Target, a STAS/SEC14 domain-containing protein from Gammaproteobacteria: MANEYGVFNQGTVVLEYWAGEIGLQEMLDHEREQSQDTNIKEGSIVIADCREAVFSLSESEIQSICHSTLSRVGYQQKKVAIVINPHTWDIANNYSGYSWGSGNDVLCFHSHQAACAWLELDSDNVQKRLMNLKQVCLSQESFKE

Starting minibinder, 63 residues: MKMTKEEAIKEFEKKLKEYGLKIAKIIEADDTIIYIAVNKEGSRAQLAYDSELGIAQIKIKLN

Predicted structure:
């Protein structure tokens, strides 16, 4: 399982949980799934918890993901906060740089508290919802065995 | 980008002066301070400085 997401506040807030090894295909599948999700409103804000993920992406693959996102009809975000561990800052920062040129505000944080402050979200509420997404991911993986 | 807080603020202030931007909001949470600056044309700049990691993110969007 590469990721799970939930849609909240009537489609204006998207919370994402990422775990395990994440490559190009997982990223493209995620973008396609969200672009088809009619519960997500235009201009939604996103917080993506990537602290338990390991990204296996080259710089050219990051560029491809950003170009794919920009070319998709109906996939638009105003602010995206990426919460990552310190060892993978460079990959997230590269994605942020390419996405910022497209008009989406993308910033990286080492804590969900800082991300929530930037997005003007309740950090305790977000933490509870992220824990629920983690449980969904774990239960799906157990059924595959 | 690794730098001290003072270096990050100095660089950010250079960009604010260059583009006629003024600080509109300051957010502090955990080890991060965020400055948000705008001008009358709707251009904006943001500095997010993480003191634990010594990393600055400076982003600018011009209208």
């Amino acid at each position: 399982m590469a990721n799970e997401y939930g849609v909240f506040n009537q489609g204006t807030v998207v919370l994402e949980y990422w775990a395990g090894e994440i490559g190009l295909q997982e990223m493209l599948d995620h973008e396609r799934e969200q672009s088809q999700d009619t519960n997500i409103k235009e201009g939604s804000i996103v917080i993506a918890d990537c602290r338990e993920a390991v990204f296996s992406l080259s710089e050219s693959e990051i560029q491809s993901i950003c170009h794919s996102t920009l070319s998709r009809v109906g996939y638009q975000q105003k602010k995206v906060a990426i919460v990552i561990n310190p060892h993978t800052w460079d990959i997230a920062n590269n994605y942020s740089g390419y996405s910022w040129g497209s008009g989406n505000d993308v910033l990286c944080f080492h804590s969900h508290q800082a991300a929530c402050a930037w997005l003007e979200l309740d950090s305790d509420n977000v933490q509870k919802r992220l824990m629920n997404l983690k449980q969904v991911c774990l239960s799906q993986e157990s059924f595959k065995e | 980008m690794k730098m001290t807080k003072e270096e990050a603020i100095k660089e950010f202030e250079k960009k604010l002066k260059e583009y006629g931007l003024k600080i509109a909001k300051i957010i502090e949470a955990d080890d991060t301070i965020i400055y948000i600056a705008v001008n009358k044309e709707g251009s904006r700049a943001q500095l997010a400085y993480d003191s634990e990691l010594g990393i600055a993110q400076i982003k600018i969007k011009l209208n």

The binder lays four strands against a target strand, running from Asp105 to Phe109, and the neighbouring helices, which carry Trp89, Trp100 and Trp118. Residues numbered above 63 always belong to the target. All structures and outcomes here are computed, and none has been tested experimentally. Each mutant is made from the template, meaning the best design so far.

## Positions 25 and 46

Would swapping the template for the Lys25→Trp, Gln46→Arg mutant improve predicted binding?

Result: No, it is a large setback, with no reliable docked structure. In the template, Lys25 forms a salt bridge with target Glu120, while Gln46 touches Trp100 and hydrogen-bonds to Trp118. Losing the charge pair or crowding arginine between the tryptophans could each be responsible.

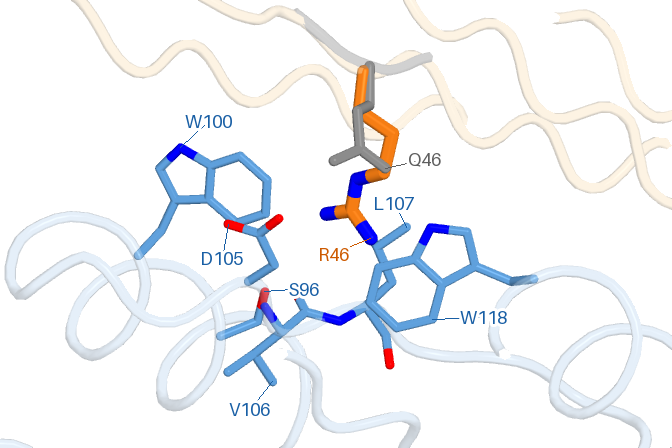
Gln46→Arg laid onto the template's pose near Trp100 and Trp118, with the old side chain gray, the new one orange and target residues blue. These views use one predicted model apiece and draw its polar contacts as dashes; the description keeps to bonds found in a majority of the models.

## Positions 53 and 59

Do Leu53→His and Lys59→Phe compromise predicted binding?

Result: No, it stays about level. His53 keeps leucine's contacts with target Pro86 and His110 and adds a hydrogen bond to His110, but binder Glu52 loses its own. Phe59, like lysine, rests on Trp100.

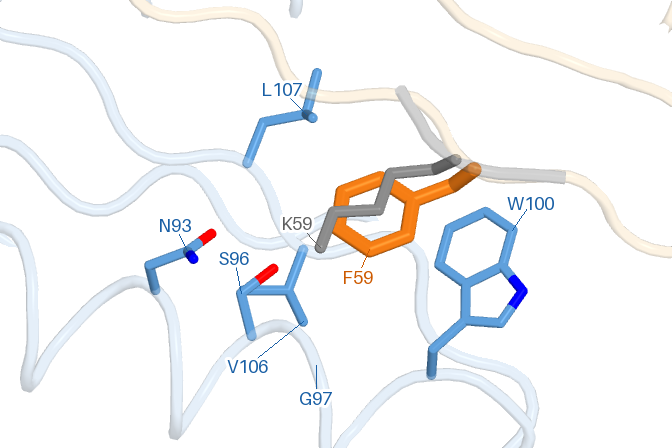
Lys59→Phe beside target Trp100 and Leu107.

## Position 53

Would you expect Leu53→Gly to loosen the binder's hold?

Result: Yes, the modelled hold loosens. Glycine has no side chain to cover target Pro86 and His110, and may make this loop floppier. Glu52 again loses its hydrogen bond.

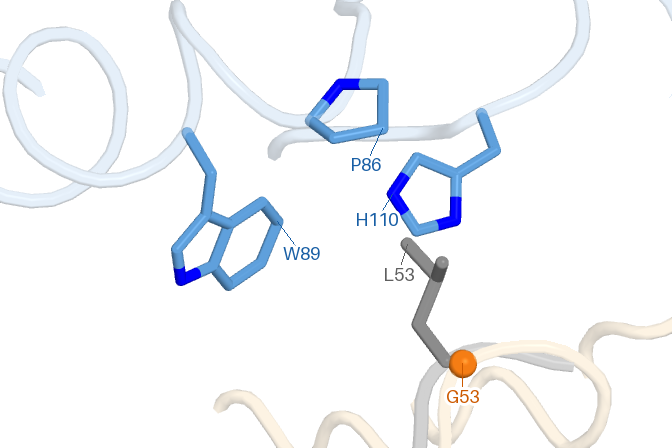
Leu53→Gly near target Pro86 and His110.

## Position 46

Would adopting Gln46→Val improve the design?

Result: No, it is predicted to be a lateral change. On the third strand, valine gives up the hydrogen bond to target Trp118 but touches both Trp100 and Leu107. A polar group seems unnecessary here.

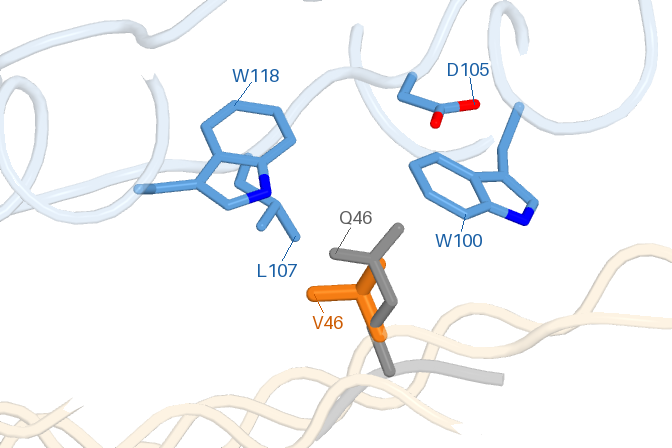
Gln46→Val among target Trp100, Leu107 and Trp118.

## Position 59

Does Lys59→Tyr compromise binding?

Result: No, predicted binding is intact. From the fourth strand, tyrosine extends lysine's Trp100 contact to target Ser96, Gly97 and Leu107, and hydrogen-bonds to Asn93 and Ser96. The contacts do not explain why this brings no clear gain.

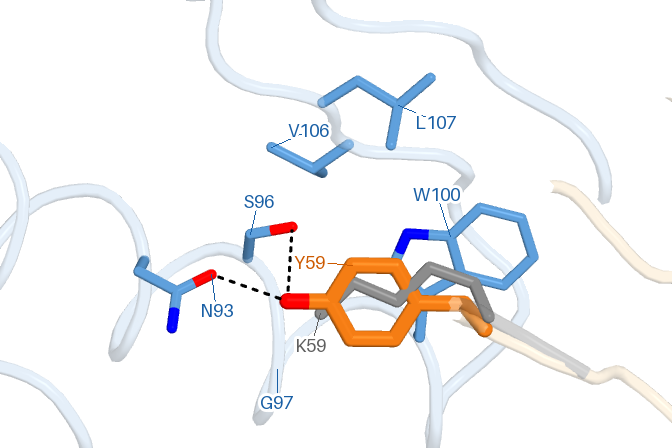
Lys59→Tyr with target Asn93, Ser96 and Trp100.

## Positions 44 and 46

Would you expect Arg44→Lys with Gln46→Phe to loosen the hold?

Result: Yes, it loosens in the prediction. Lys44 preserves the salt bridge to target Asp105. Phe46 trades glutamine's hydrogen bond for packing against Trp100, Leu107 and Trp118, while binder Thr32 loses touch with Phe109. The bulky ring may shift the sheet, though neither mutation is tested alone.

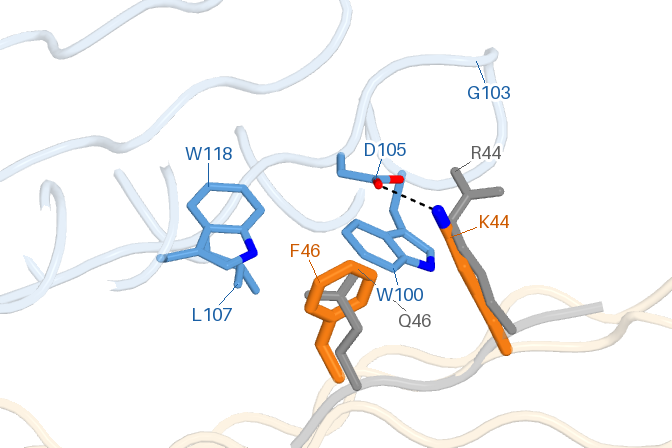
Gln46→Phe and Arg44→Lys near target Trp100, Asp105 and Trp118.

## Positions 59 and 61

Would the Lys59→Phe, Lys61→Tyr mutant improve on the template?

Result: No, predicted binding is much the same. Phe59 now spreads over target Ser96, Gly97, Trp100 and Leu107, and Tyr61 settles against Trp100 and Gly103, which lysine only grazes. Again, broader coverage alone is not enough.

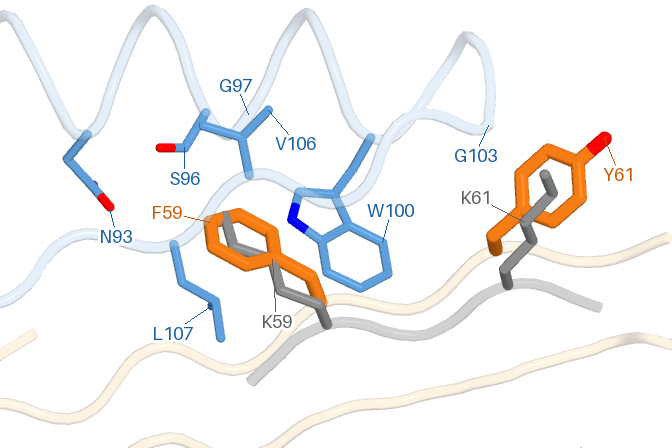
Lys59→Phe and Lys61→Tyr around target Trp100 and Gly103.

## Position 57

Does Gln57→Phe compromise predicted binding?

Result: Yes, severely, and no dependable complex emerges. On the fourth strand, glutamine fits against target Trp89, Leu107 and Cys108 and hydrogen-bonds to the Cys108 backbone. Phenylalanine cannot make that bond and is probably too wide for the space.

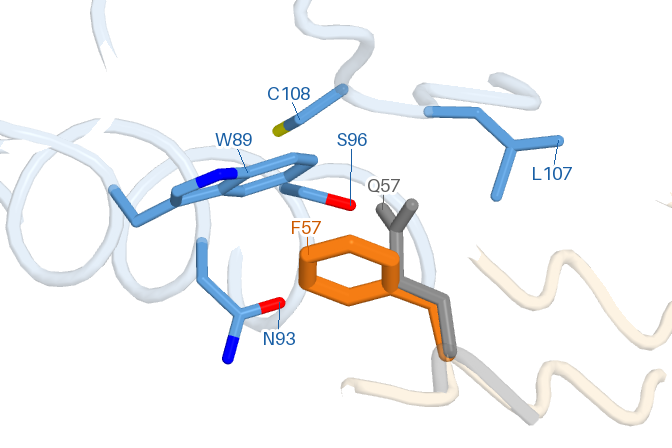
Gln57→Phe laid onto the template's pose near target Trp89, Leu107 and Cys108.

## Positions 44 and 53

Would you expect Arg44→Gln with Leu53→Pro to loosen the hold?

Result: No, the computed hold is essentially unchanged. Gln44 loses the salt bridge to target Asp105, but binder Lys61 takes it up, perhaps compensating. Pro53 leaves Pro86 yet, unlike glycine, still touches His110. Glu52's hydrogen bond disappears here too, so it looks dispensable.

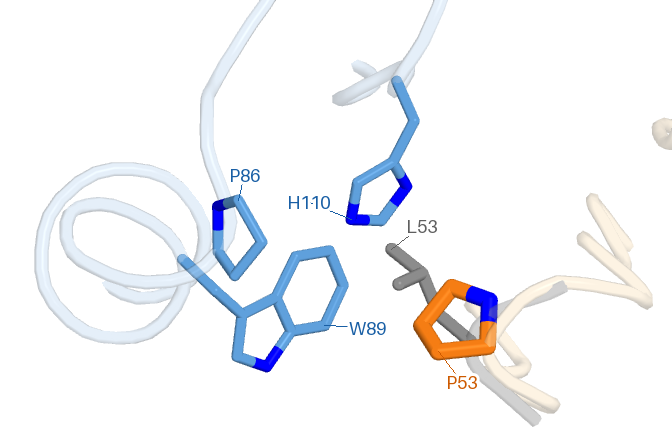
Leu53→Pro near target Pro86 and His110.

## Positions 32 and 46

Would switching to Thr32→Val with Gln46→Ala improve the design?

Result: Yes, a predicted improvement, and this mutant becomes the template. On the second strand, Val32 keeps threonine's contacts with target Phe109 and Ala114, replacing a hydroxyl with a methyl that suits these nonpolar neighbours. Ala46 drops the Trp118 hydrogen bond but still touches Trp100, and binder Ile27 reaches Trp118. The sheet may sit more snugly, although the credit cannot be divided between the mutations.

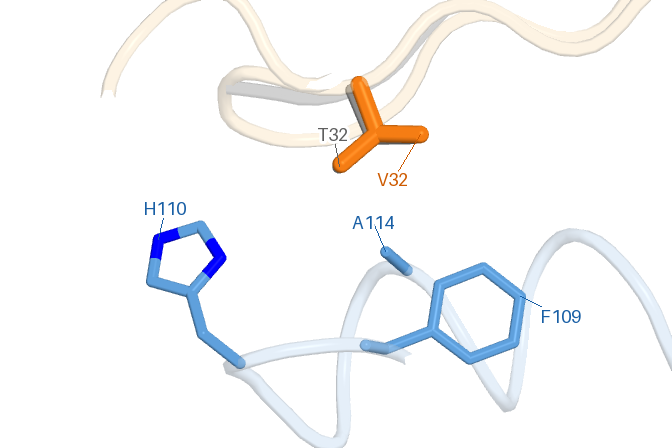
Thr32→Val beside target Phe109 and Ala114.

## Position 61

Does Lys61→Tyr compromise binding in this template?

Result: It doesn't; it strengthens predicted binding and is carried forward. Where lysine only brushes target Trp100 and Gly103, tyrosine lies against both and against Ser102. A flat ring plausibly suits this shallow, glycine-rich helix end. Its earlier pairing with Phe59 gave no gain, so the benefit seems to depend on context.

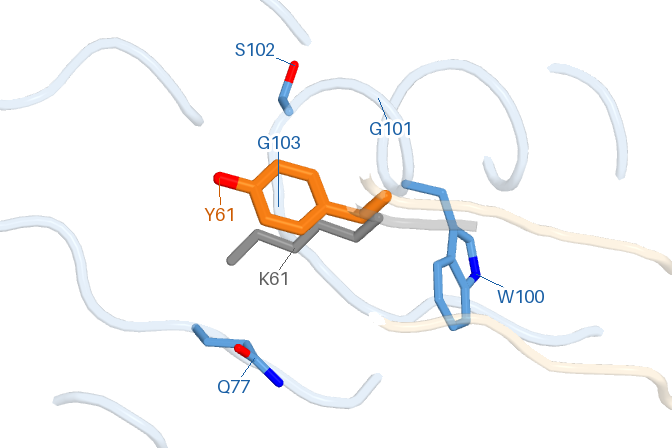
Lys61→Tyr with target Trp100, Ser102 and Gly103.

## Positions 55 and 60

Would you expect Ile55→Val and Ile60→Val to loosen the hold?

Result: No, the modelled hold stays about the same. Val55 still meets target Trp89, and position 60 hardly reaches Trp100 with either residue. Both can apparently spare a carbon.

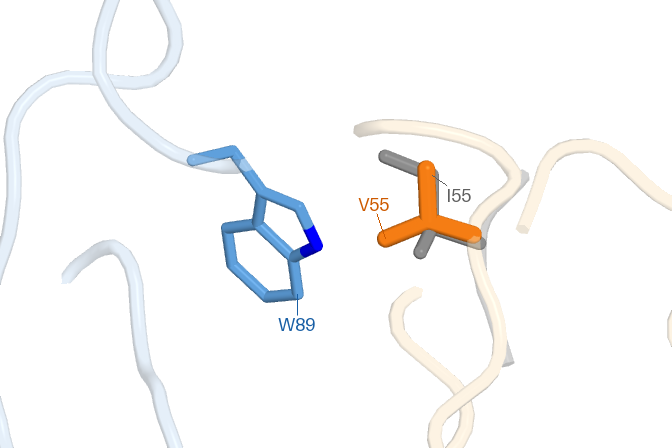
Ile55→Val beside target Trp89.

## Positions 53 and 59 revisited

Would Leu53→His with Lys59→Phe improve the present template?

Result: Yes, predicted binding improves, and both mutations are kept. His53 retains target His110 but leaves Pro86. Phe59 gives up the hydrogen bonds that lysine makes to Asn93 and Ser96 in this template, and covers Ser96, Gly97, Trp100 and Leu107. The same pair was neutral earlier, so Val32, Ala46 or Tyr61 may help it fit.

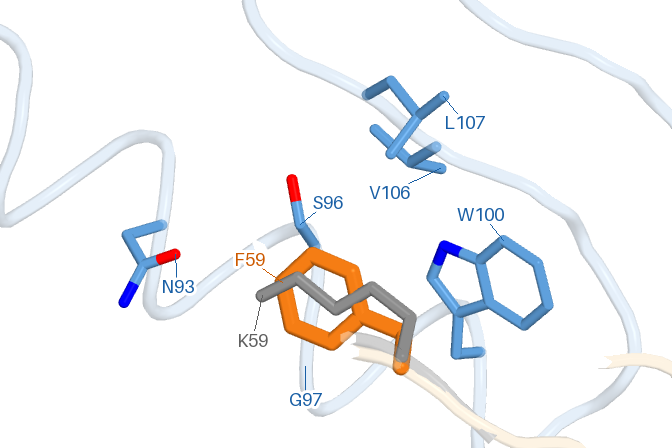
Lys59→Phe with target Ser96, Gly97, Trp100 and Leu107.

## Positions 48 and 53

Do Ala48→Phe and His53→Asn compromise binding?

Result: Yes, predicted binding suffers badly, leaving no credible docked arrangement. In the template, Ala48 on the third strand touches target Leu107, and His53 touches His110. Since position 53 accepts several shapes, a clash from the large ring at 48 is the likelier cause, though unproven.

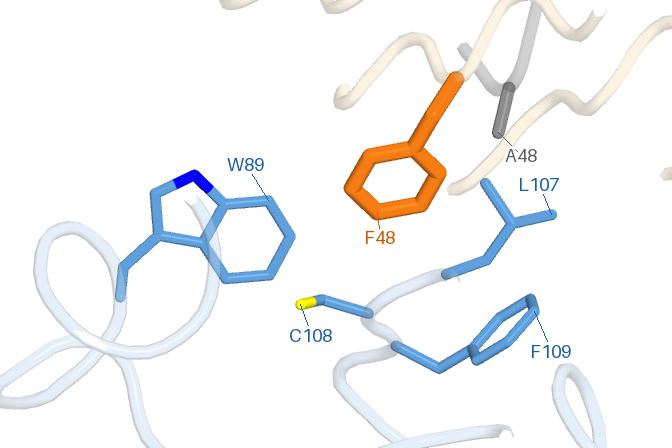
Ala48→Phe near target Leu107 and Phe109.

## Position 59 revisited

Would you expect Phe59→Ser to loosen the hold?

Result: Yes, the predicted hold is far looser. Of the ring's contacts, serine keeps only target Trp100, and binder Ala48 and Gln57 both lose Leu107. Lysine, tyrosine and phenylalanine all serve here, which suggests that this space needs a sizeable side chain.

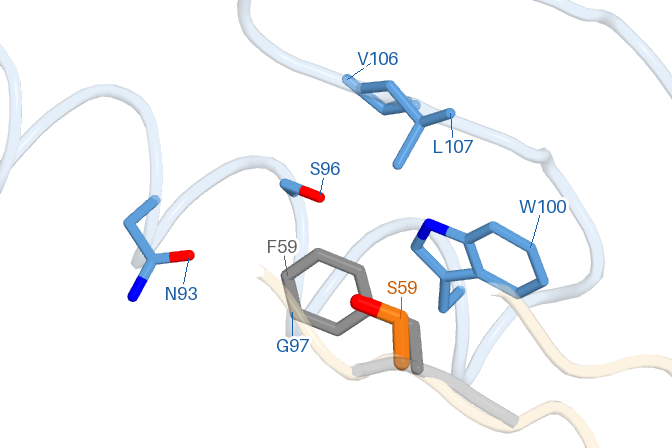
Phe59→Ser near target Trp100 and Leu107.

## Position 57 revisited

Would replacing the template with the Gln57→Asn mutant improve predicted binding?

Result: No, it is a major setback. Asparagine keeps the amide but is one carbon shorter. It loses target Trp89, Leu107 and the Cys108 backbone bond, touching Asn93 instead, and Ala48 also loses Leu107. Together with the phenylalanine mutant, this suggests that both reach and hydrogen bonding matter.

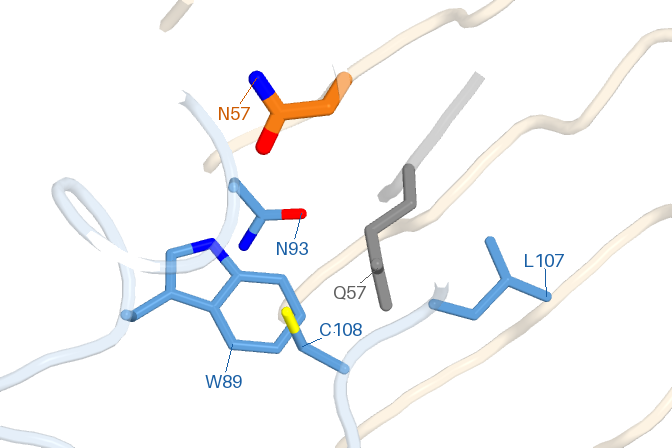
Gln57→Asn with target Trp89, Asn93 and Cys108.

## The design and its target

The best design overall: MKMTKEEAIKEFEKKLKEYGLKIAKIIEADDVIIYIAVNKEGSRAALAYDSEHGIAQIFIYLN

It carries Thr32→Val, Gln46→Ala, Leu53→His, Lys59→Phe and Tyr61 in place of lysine. Its interface is confidently modelled, and its predicted binding is far better than the starting design's.

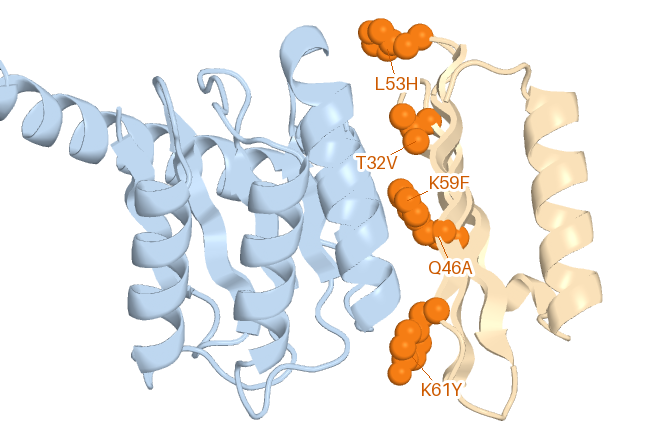
The whole final complex, with the target pale blue, the binder pale orange and the side chains changed from the start as orange spheres.

The predictions favor a close-fitting, largely nonpolar sheet anchored by Gln57, whose amide reaches the target's Cys108 backbone. They favor a large side chain at 59, such as phenylalanine, over Trp100 and Leu107, and tyrosine at 61 against Ser102 and Gly103. Both rings appear in improvements only once Val32 and Ala46 are present. Small residues appear to suit 46 and 48, while Ile27, Val32 and Ile34 cover the target's Phe109, Ala114, Ala117 and Trp118, and isoleucine or valine at 55 meets Trp89.

Around this core, the best model keeps a side chain at 53 against His110, hydrogen bonds from Asp30 to Ser111 and Asp50 to His110, and salt bridges from Lys25 to Glu120 and Arg44 to Asp105. The predictions argue against phenylalanine or asparagine at 57, serine at 59 and glycine at 53. Bulk at 46 or 48 also looks risky, though that evidence comes only from paired mutations.